Target, 6-carboxy-5,6,7,8-tetrahydropterin synthase from Myxococcia: MFEVSVQTTISASHRLRGHQGKCEKLHGHNWRIEATAGREELDGLGMVVDFSIFRQMLKEATASFDHTDLNGLPEFERVNPSSENLARIVYERLRPRLARGGVRLLRVTVWETEGSAAVYHEEE

Starting nanobody (VHH): QVKLEESGGGLVQAGGSLRLSCAASGSIDDIGDVGWFRQAPGKEREFVADIIWSSGLAYYADSVKGRFTIYRDNYKNTVYLQMNSLKPEDTAVYYCNAVTLGFTDEYWGQGTQVTVSS

Here is the predicted structure of the unmutated complex.
């Protein structure tokens, strides 16, 4: 299997409802978001997917979060805007777009800090 | 709601060209992709080409790369599929498809017949 990755960064504020600590107060992060796609057999140009197309899809999947208060978005009315939920939502937005072209989305990785990441992928 | 109207299908000799049009109307604010799919008799519907609405970046099925070009007209909310060097294997009903960002809604046209004679 061949794998390719693209990444983008969003800047947003959030708070985690019910945390009872500093995370329950509104604060900001620069999240680095990486999507990884794969293919068993390369396409006619020897690629999994064109990087420019993949990066554009990732930018669109994350654009509604950038420069926002995540707690004010419909996606986060009933769930906390955690790195885990960001990873899942971005994954769910990307997977069907890539699948249209026969490309498998393997995982989305969200770094909240340089040393802390959440990963979402589907189970087999 | 979004309405898609295809046009431009027809009968053409092998090696010829056709241009399909897909006019989008209605509530088009959140369109992420517009694309073309095709279905030949007795076969499953297959992907042909897609254009990312915001950027104009396009991608294609291997079977049509270099022969087909998808592009949009921002003024008319219309997506075109230019089909060159047509082969009998390209004979199918071609469907325009639009999906919203995040795949929350999906819309299909009624289809237009393309027939390529040898």
């Amino acid at each position: 299997m061949f794998e390719v990755s693209v990444q983008t960064t969003i800047s947003a504020s959030h708070r985690l409802r019910g945390h009872q600590g500093k995370c329950e107060k509104l604060h900001g992060h620069n999240w680095r978001i990486e999507a990884t796609a794969g293919r068993e057999e390369l396409d006619g140009l020897g690629m999994v997917v064109d990087f420019s197309i993949f990066r554009q899809m990732l930018k669109e999947a994350t654009a509604s979060f950038d420069h926002t208060d995540l707690n004010g978005l419909p996606e986060f009315e009933r769930v906390n805007p955690s790195s885990e939920n960001l990873a899942r939502i971005v994954y769910e937005r990307l997977r069907p777009r890539l699948a249209r072209g026969g490309v498998r989305l393997l995982r989305v990785t969200v770094w909240e800090t340089e040393g802390s990441a959440a990963v979402y992928h589907e189970e087999e | 709601q979004v309405k898609l109207e295809e046009s431009g299908g027809g009968l053409v000799q092998a090696g010829g060209s056709l241009r399909l049009s897909c006019a989008a109307s209605g509530s088009i604010d959140d369109i992420g992709d517009v694309g073309w799919f095709r279905q030949a008799p007795g076969k499953e519907r297959e992907f042909v080409a897609d254009i990312i609405w915001s950027s104009g970046l396009a991608y294609y099925a291997d079977s049509v790369k270099g022969r087909f070009t998808i592009y949009r007209d921002n003024y008319k909310n219309t997506v075109y599929l230019q089909m060159n060097s047509l082969k009998p294997e390209d004979t199918a009903v071609y469907y325009c498809n639009a999906v919203t960002l995040g795949f929350t809604d999906e819309y299909w046209g009624q289809g237009t017949q393309v027939t390529v004679s040898s």

Residues are numbered sequentially along each chain, not by an antibody scheme. All complexes were modeled, and the binding outcomes are predictions drawn from those models rather than measurements.

The site was mostly helical, spanning target I53, Q56, M57 and E60 on one stretch and R97, R100 and G101 on another, plus a loop at D43 and G44. Binder D33 formed a salt bridge with target R97, which also hydrogen-bonded to the backbone of binder G32. Target R100 paired with binder D50, hydrogen-bonded to binder N97 and lay against framework F37 and F47. In CDR2, I52, L57 and Y59 covered the patch around target I53.

Each candidate added one binder mutation to the baseline, the best design up to that point.

## Candidate 1: T104→P

T104→P in CDR3 was predicted to bind more tightly than the starting nanobody. Threonine had made no lasting contact, whereas proline rested against target P96. Its ring probably supplied a small nonpolar contact and may also have stiffened the loop. This candidate became the baseline.

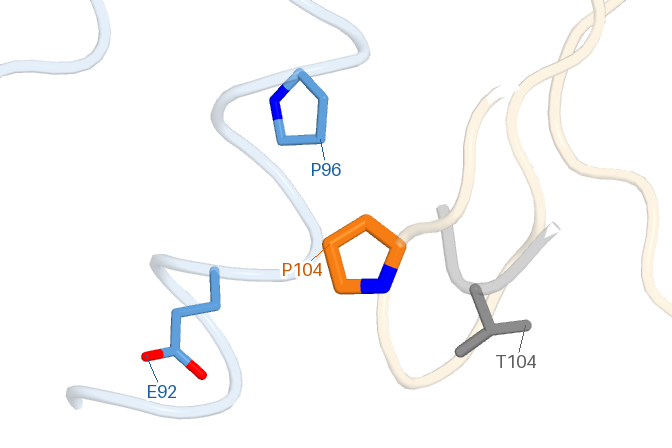
T104→P beside target E92 and P96, with the old side chain gray, the new one orange and target residues blue. In every panel, a dashed line is a polar contact in that particular model; the text counts only contacts that most of the models share.

## Candidate 2: D33→N

With D33→N in CDR1, predicted affinity decreased sharply, and the mutation was dropped. Aspartate had lain against target R97 and formed a salt bridge with it, while the asparagine variant could not be placed reliably. The two side chains are similar in size, which points to the lost charge as the likely cause.

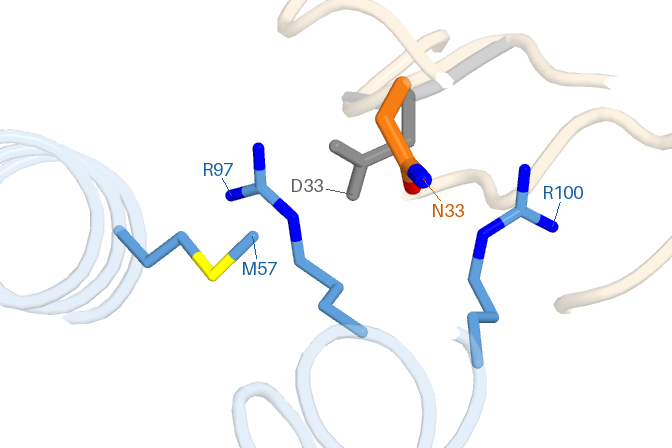
D33→N, laid onto the earlier design's pose, with target M57, R97 and R100.

## Candidate 3: G35→Y

G35→Y in CDR1 came out far behind in the prediction and was discarded. Glycine had only grazed target R100. The variant adopted a different pose, in which tyrosine hydrogen-bonded to target S11 and the A12 backbone and lay against A12 and G28. The ring probably did not fit at the original interface, so these new contacts reflected a displaced binder.

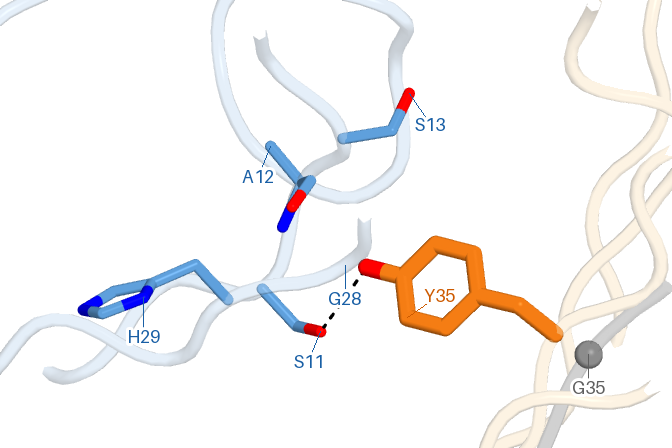
G35→Y, with the old binder laid onto the new pose, near target S11, A12, S13, G28 and H29.

## Candidate 4: P104→K

P104→K was expected to hurt binding, so proline stayed. Lysine lost the contact with target P96 and found no stable partner. Binder F103 reached P96 instead, and binder S54 gained a hydrogen bond to target Q56, but these apparently did not make up for removing the compact proline ring.

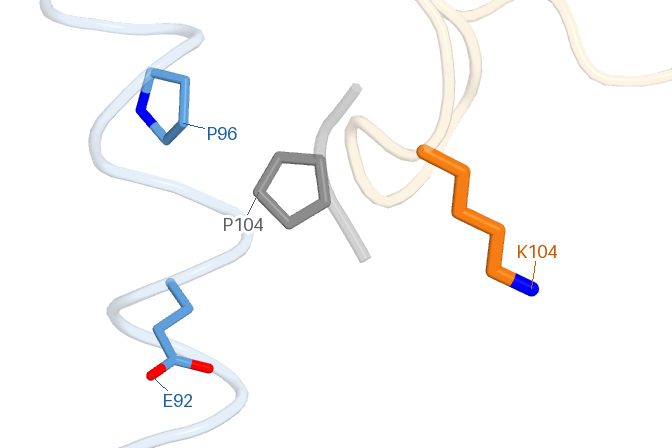
P104→K beside target E92 and P96.

## Candidate 5: A98→R

A98→R in CDR3 was predicted to bind much more weakly and was not kept. Alanine had made marginal contact with target R100, whereas arginine held no consistent contact. The pose shifted, separating binder G32 from target R97, F37 from target R100 and F47 from target G101. A long, positive side chain was probably hard to accommodate so near a target arginine.

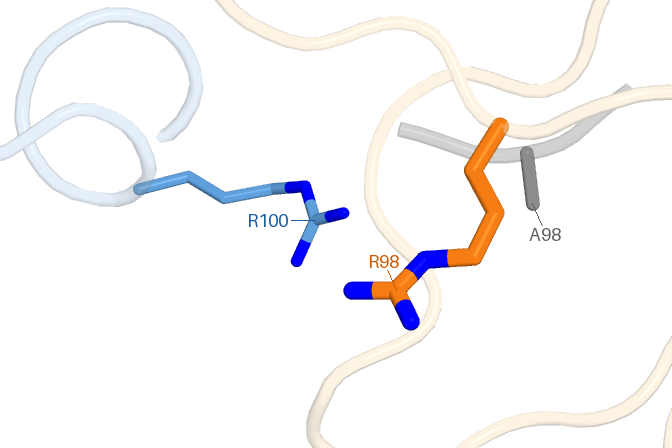
A98→R near target R100, with the old binder laid onto the new pose.

## Candidate 6: S55→A

Predicted affinity increased with S55→A in CDR2. In the baseline, serine only brushed target Q56, while alanine settled against it. A methyl group may suit the aliphatic part of that glutamine better than a hydroxyl does. The new baseline carried S55→A/T104→P.

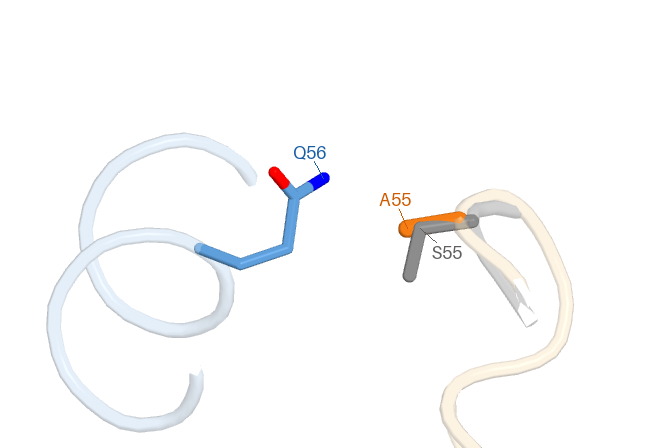
S55→A beside target Q56.

## Candidate 7: D33→N

D33→N, now applied to the updated baseline, came out behind in the prediction. Asparagine hydrogen-bonded to target R97 and contacted both R97 and R100, but the salt bridge was gone. A neutral hydrogen bond appeared to be an incomplete substitute for the charge pair, and aspartate was retained.

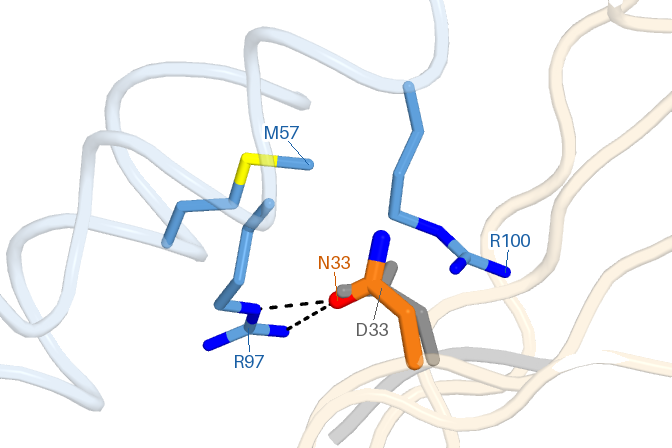
D33→N with target M57, R97 and R100.

## Candidate 8: G32→K

G32→K in CDR1 was expected to hurt binding severely and was rejected. The glycine backbone had hydrogen-bonded to target R97, and with lysine the model settled on no dependable arrangement. Added bulk, positive charge near R97 or the loss of glycine's backbone freedom could each have been responsible.

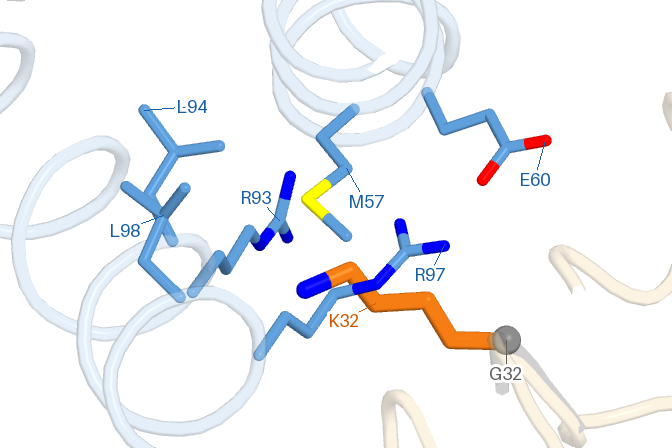
G32→K, laid onto the earlier design's pose, among target M57, E60, R93, L94, R97 and L98.

## Candidate 9: V34→S

Weaker binding was predicted for V34→S in CDR1, and valine stayed. Both residues made only glancing contact with target R100, so the contacts did not explain the result. Valine may instead have supported the nanobody's own fold beneath the loop.

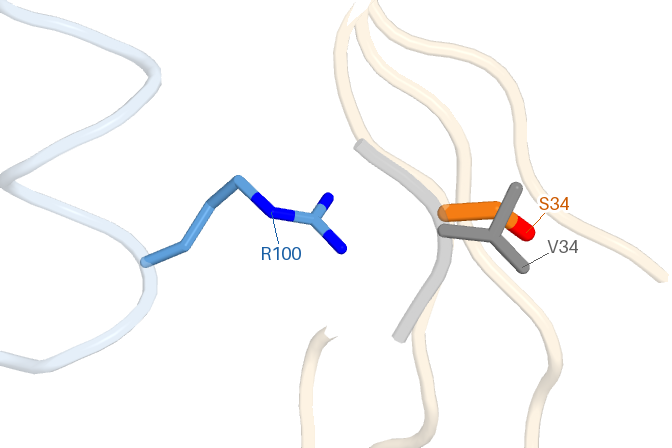
V34→S near target R100.

## Candidate 10: G35→D

G35→D caused a large decrease in predicted affinity and was set aside. Glycine had sat at the edge of target R100, where an acid might seem a natural partner, yet the aspartate variant had no well-defined binding mode. Together with the tyrosine result, this suggested that position 35 had little room for a side chain.

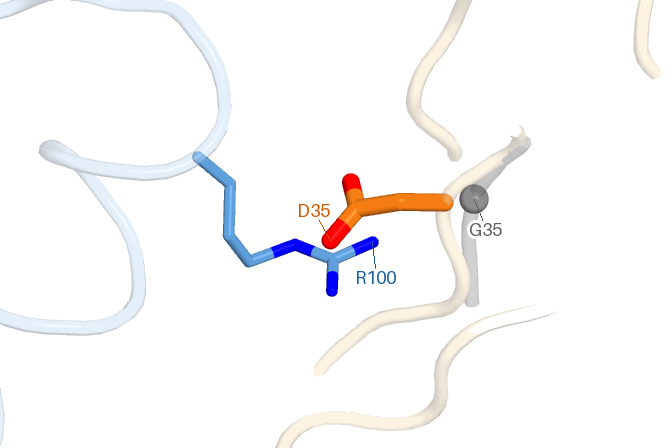
G35→D, laid onto the earlier design's pose, near target R100.

## Candidate 11: N97→D

N97→D in CDR3 left predicted affinity essentially unchanged. Asparagine had hydrogen-bonded to target R100 and rested against it, and aspartate formed a salt bridge instead. With binder D50 already paired to R100, a second charge may have gained no more than it cost to remove from water. The baseline kept asparagine.

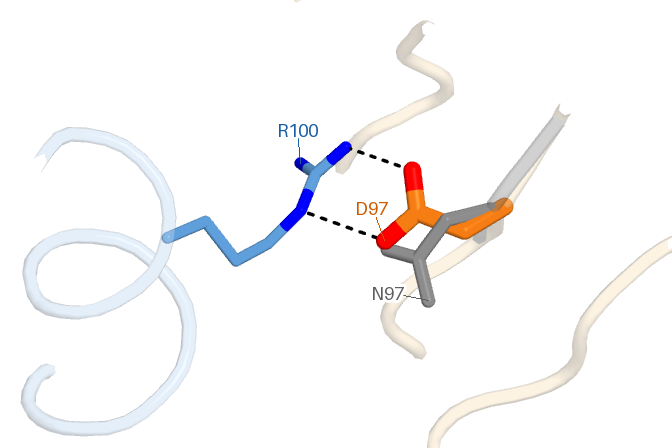
N97→D beside target R100.

## Candidate 12: D33→W

D33→W fell far behind in the prediction and was discarded. It removed the salt bridge with target R97, and the resulting complex was too uncertain to interpret. Both replacements tried here lacked the negative charge, and tryptophan probably added crowding as well.

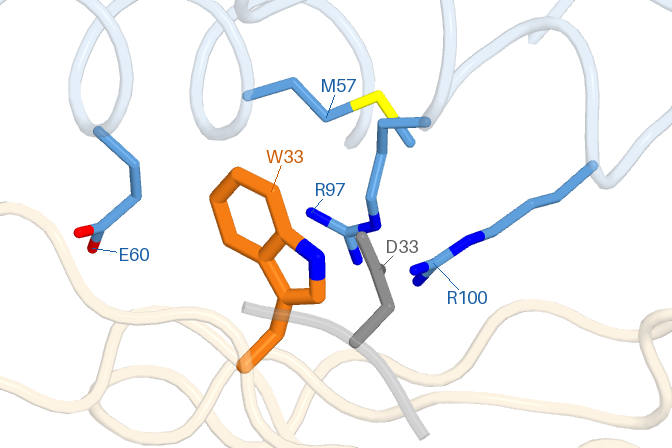
D33→W with target M57, E60, R97 and R100.

## Candidate 13: A98→G

A98→G came out about level with the baseline in the prediction and was not adopted. Glycine, like alanine, only skimmed target R100. The methyl group apparently contributed little, and comparison with arginine suggested that this position mainly needed to stay small.

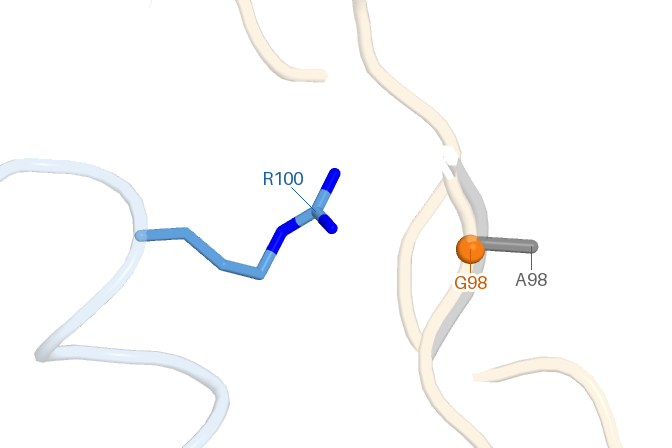
A98→G near target R100.

## Candidate 14: G102→L

G102→L in CDR3 was expected to help binding. Glycine had scarcely reached target R93, whereas leucine lay against target S64 and R93 and made a backbone hydrogen bond to R93. Nearby, binder V99 gained contact with target P96, and binder L101 with target E60 and R97, while P104 lost its contact with P96. Leucine seemed to fill unused space and seat the loop more fully against the helices. The baseline became S55→A/G102→L/T104→P.

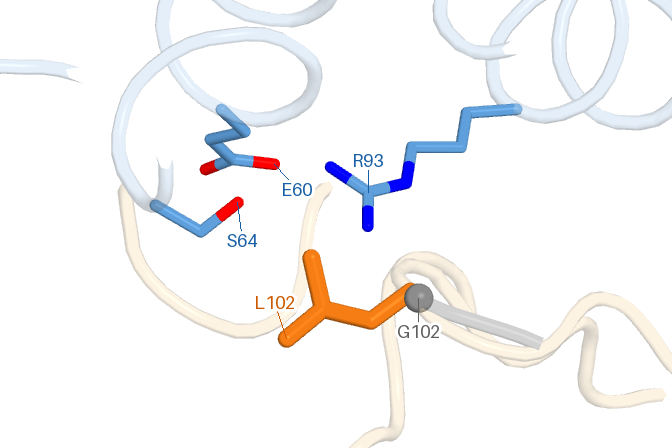
G102→L with target E60, S64 and R93.

## Candidate 15: P104→A

P104→A was predicted to bind more weakly, and proline was kept. Proline now contacted target R93, while alanine touched target P96 instead. Binder V99 also lost target P96, and L101 lost target R97. Since threonine, lysine and alanine all trailed proline, its likely contribution included holding CDR3 in shape.

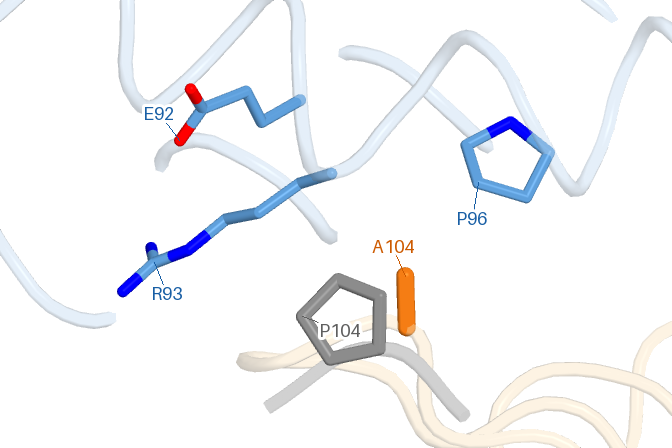
P104→A with target E92, R93 and P96.

## Candidate 16: L101→Y

L101→Y in CDR3 made no appreciable difference to predicted affinity, so leucine remained. Tyrosine preserved the contacts with target E60 and R97, although binder V99 no longer reached target P96. Either large side chain appeared able to cover this surface.

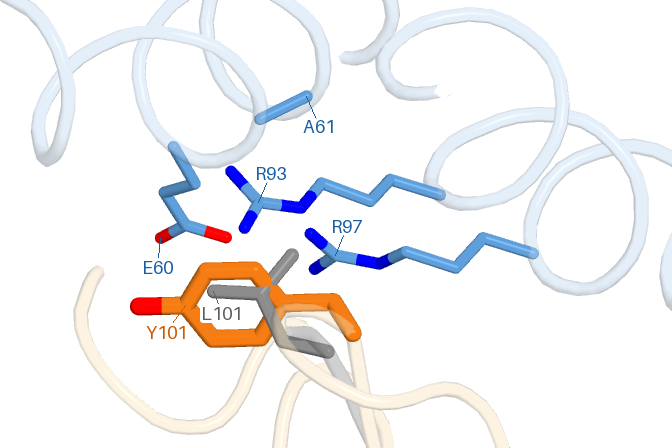
L101→Y with target E60, A61, R93 and R97.

## Final design and target preferences

The best design was candidate 14, carrying S55→A/G102→L/T104→P. It was predicted to bind far more tightly than the starting nanobody, and its interface was modeled with confidence.

Final sequence: QVKLEESGGGLVQAGGSLRLSCAASGSIDDIGDVGWFRQAPGKEREFVADIIWSAGLAYYADSVKGRFTIYRDNYKNTVYLQMNSLKPEDTAVYYCNAVTLLFPDEYWGQGTQVTVSS

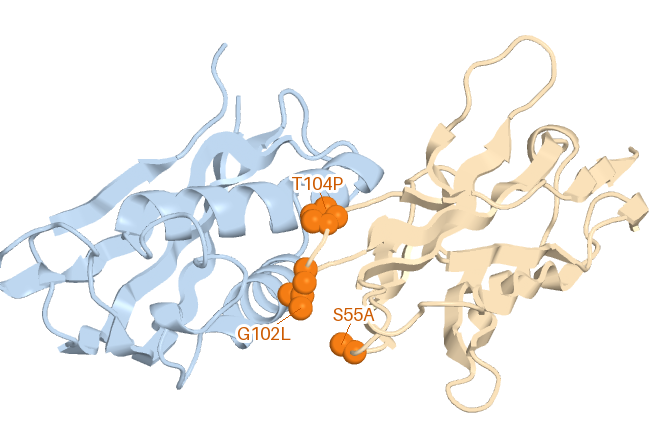
The final complex, with the target pale blue, the binder pale orange and the side chains of S55→A/G102→L/T104→P as orange spheres.

The predictions favored a binder organized around the target's arginines. Target R97 was best served by an acid at binder position 33 and glycine at 32. Target R100 was held by binder D50, the aromatic F37 and F47, and either asparagine or aspartate at 97. Binder I52, L57 and Y59 covered target I53, and S54 hydrogen-bonded to target E60, although these four, like D50 and the two phenylalanines, were never varied.

Predicted gains came from nonpolar residues around that core: alanine at 55 against target Q56, leucine at 102 against target S64 and R93, and proline at 104. Position 101 accepted leucine or tyrosine, and 98 accepted alanine or glycine. The predictions disfavored neutralizing binder D33, replacing P104, exchanging V34 for serine, and placing bulky or charged side chains at 32, 35 or 98.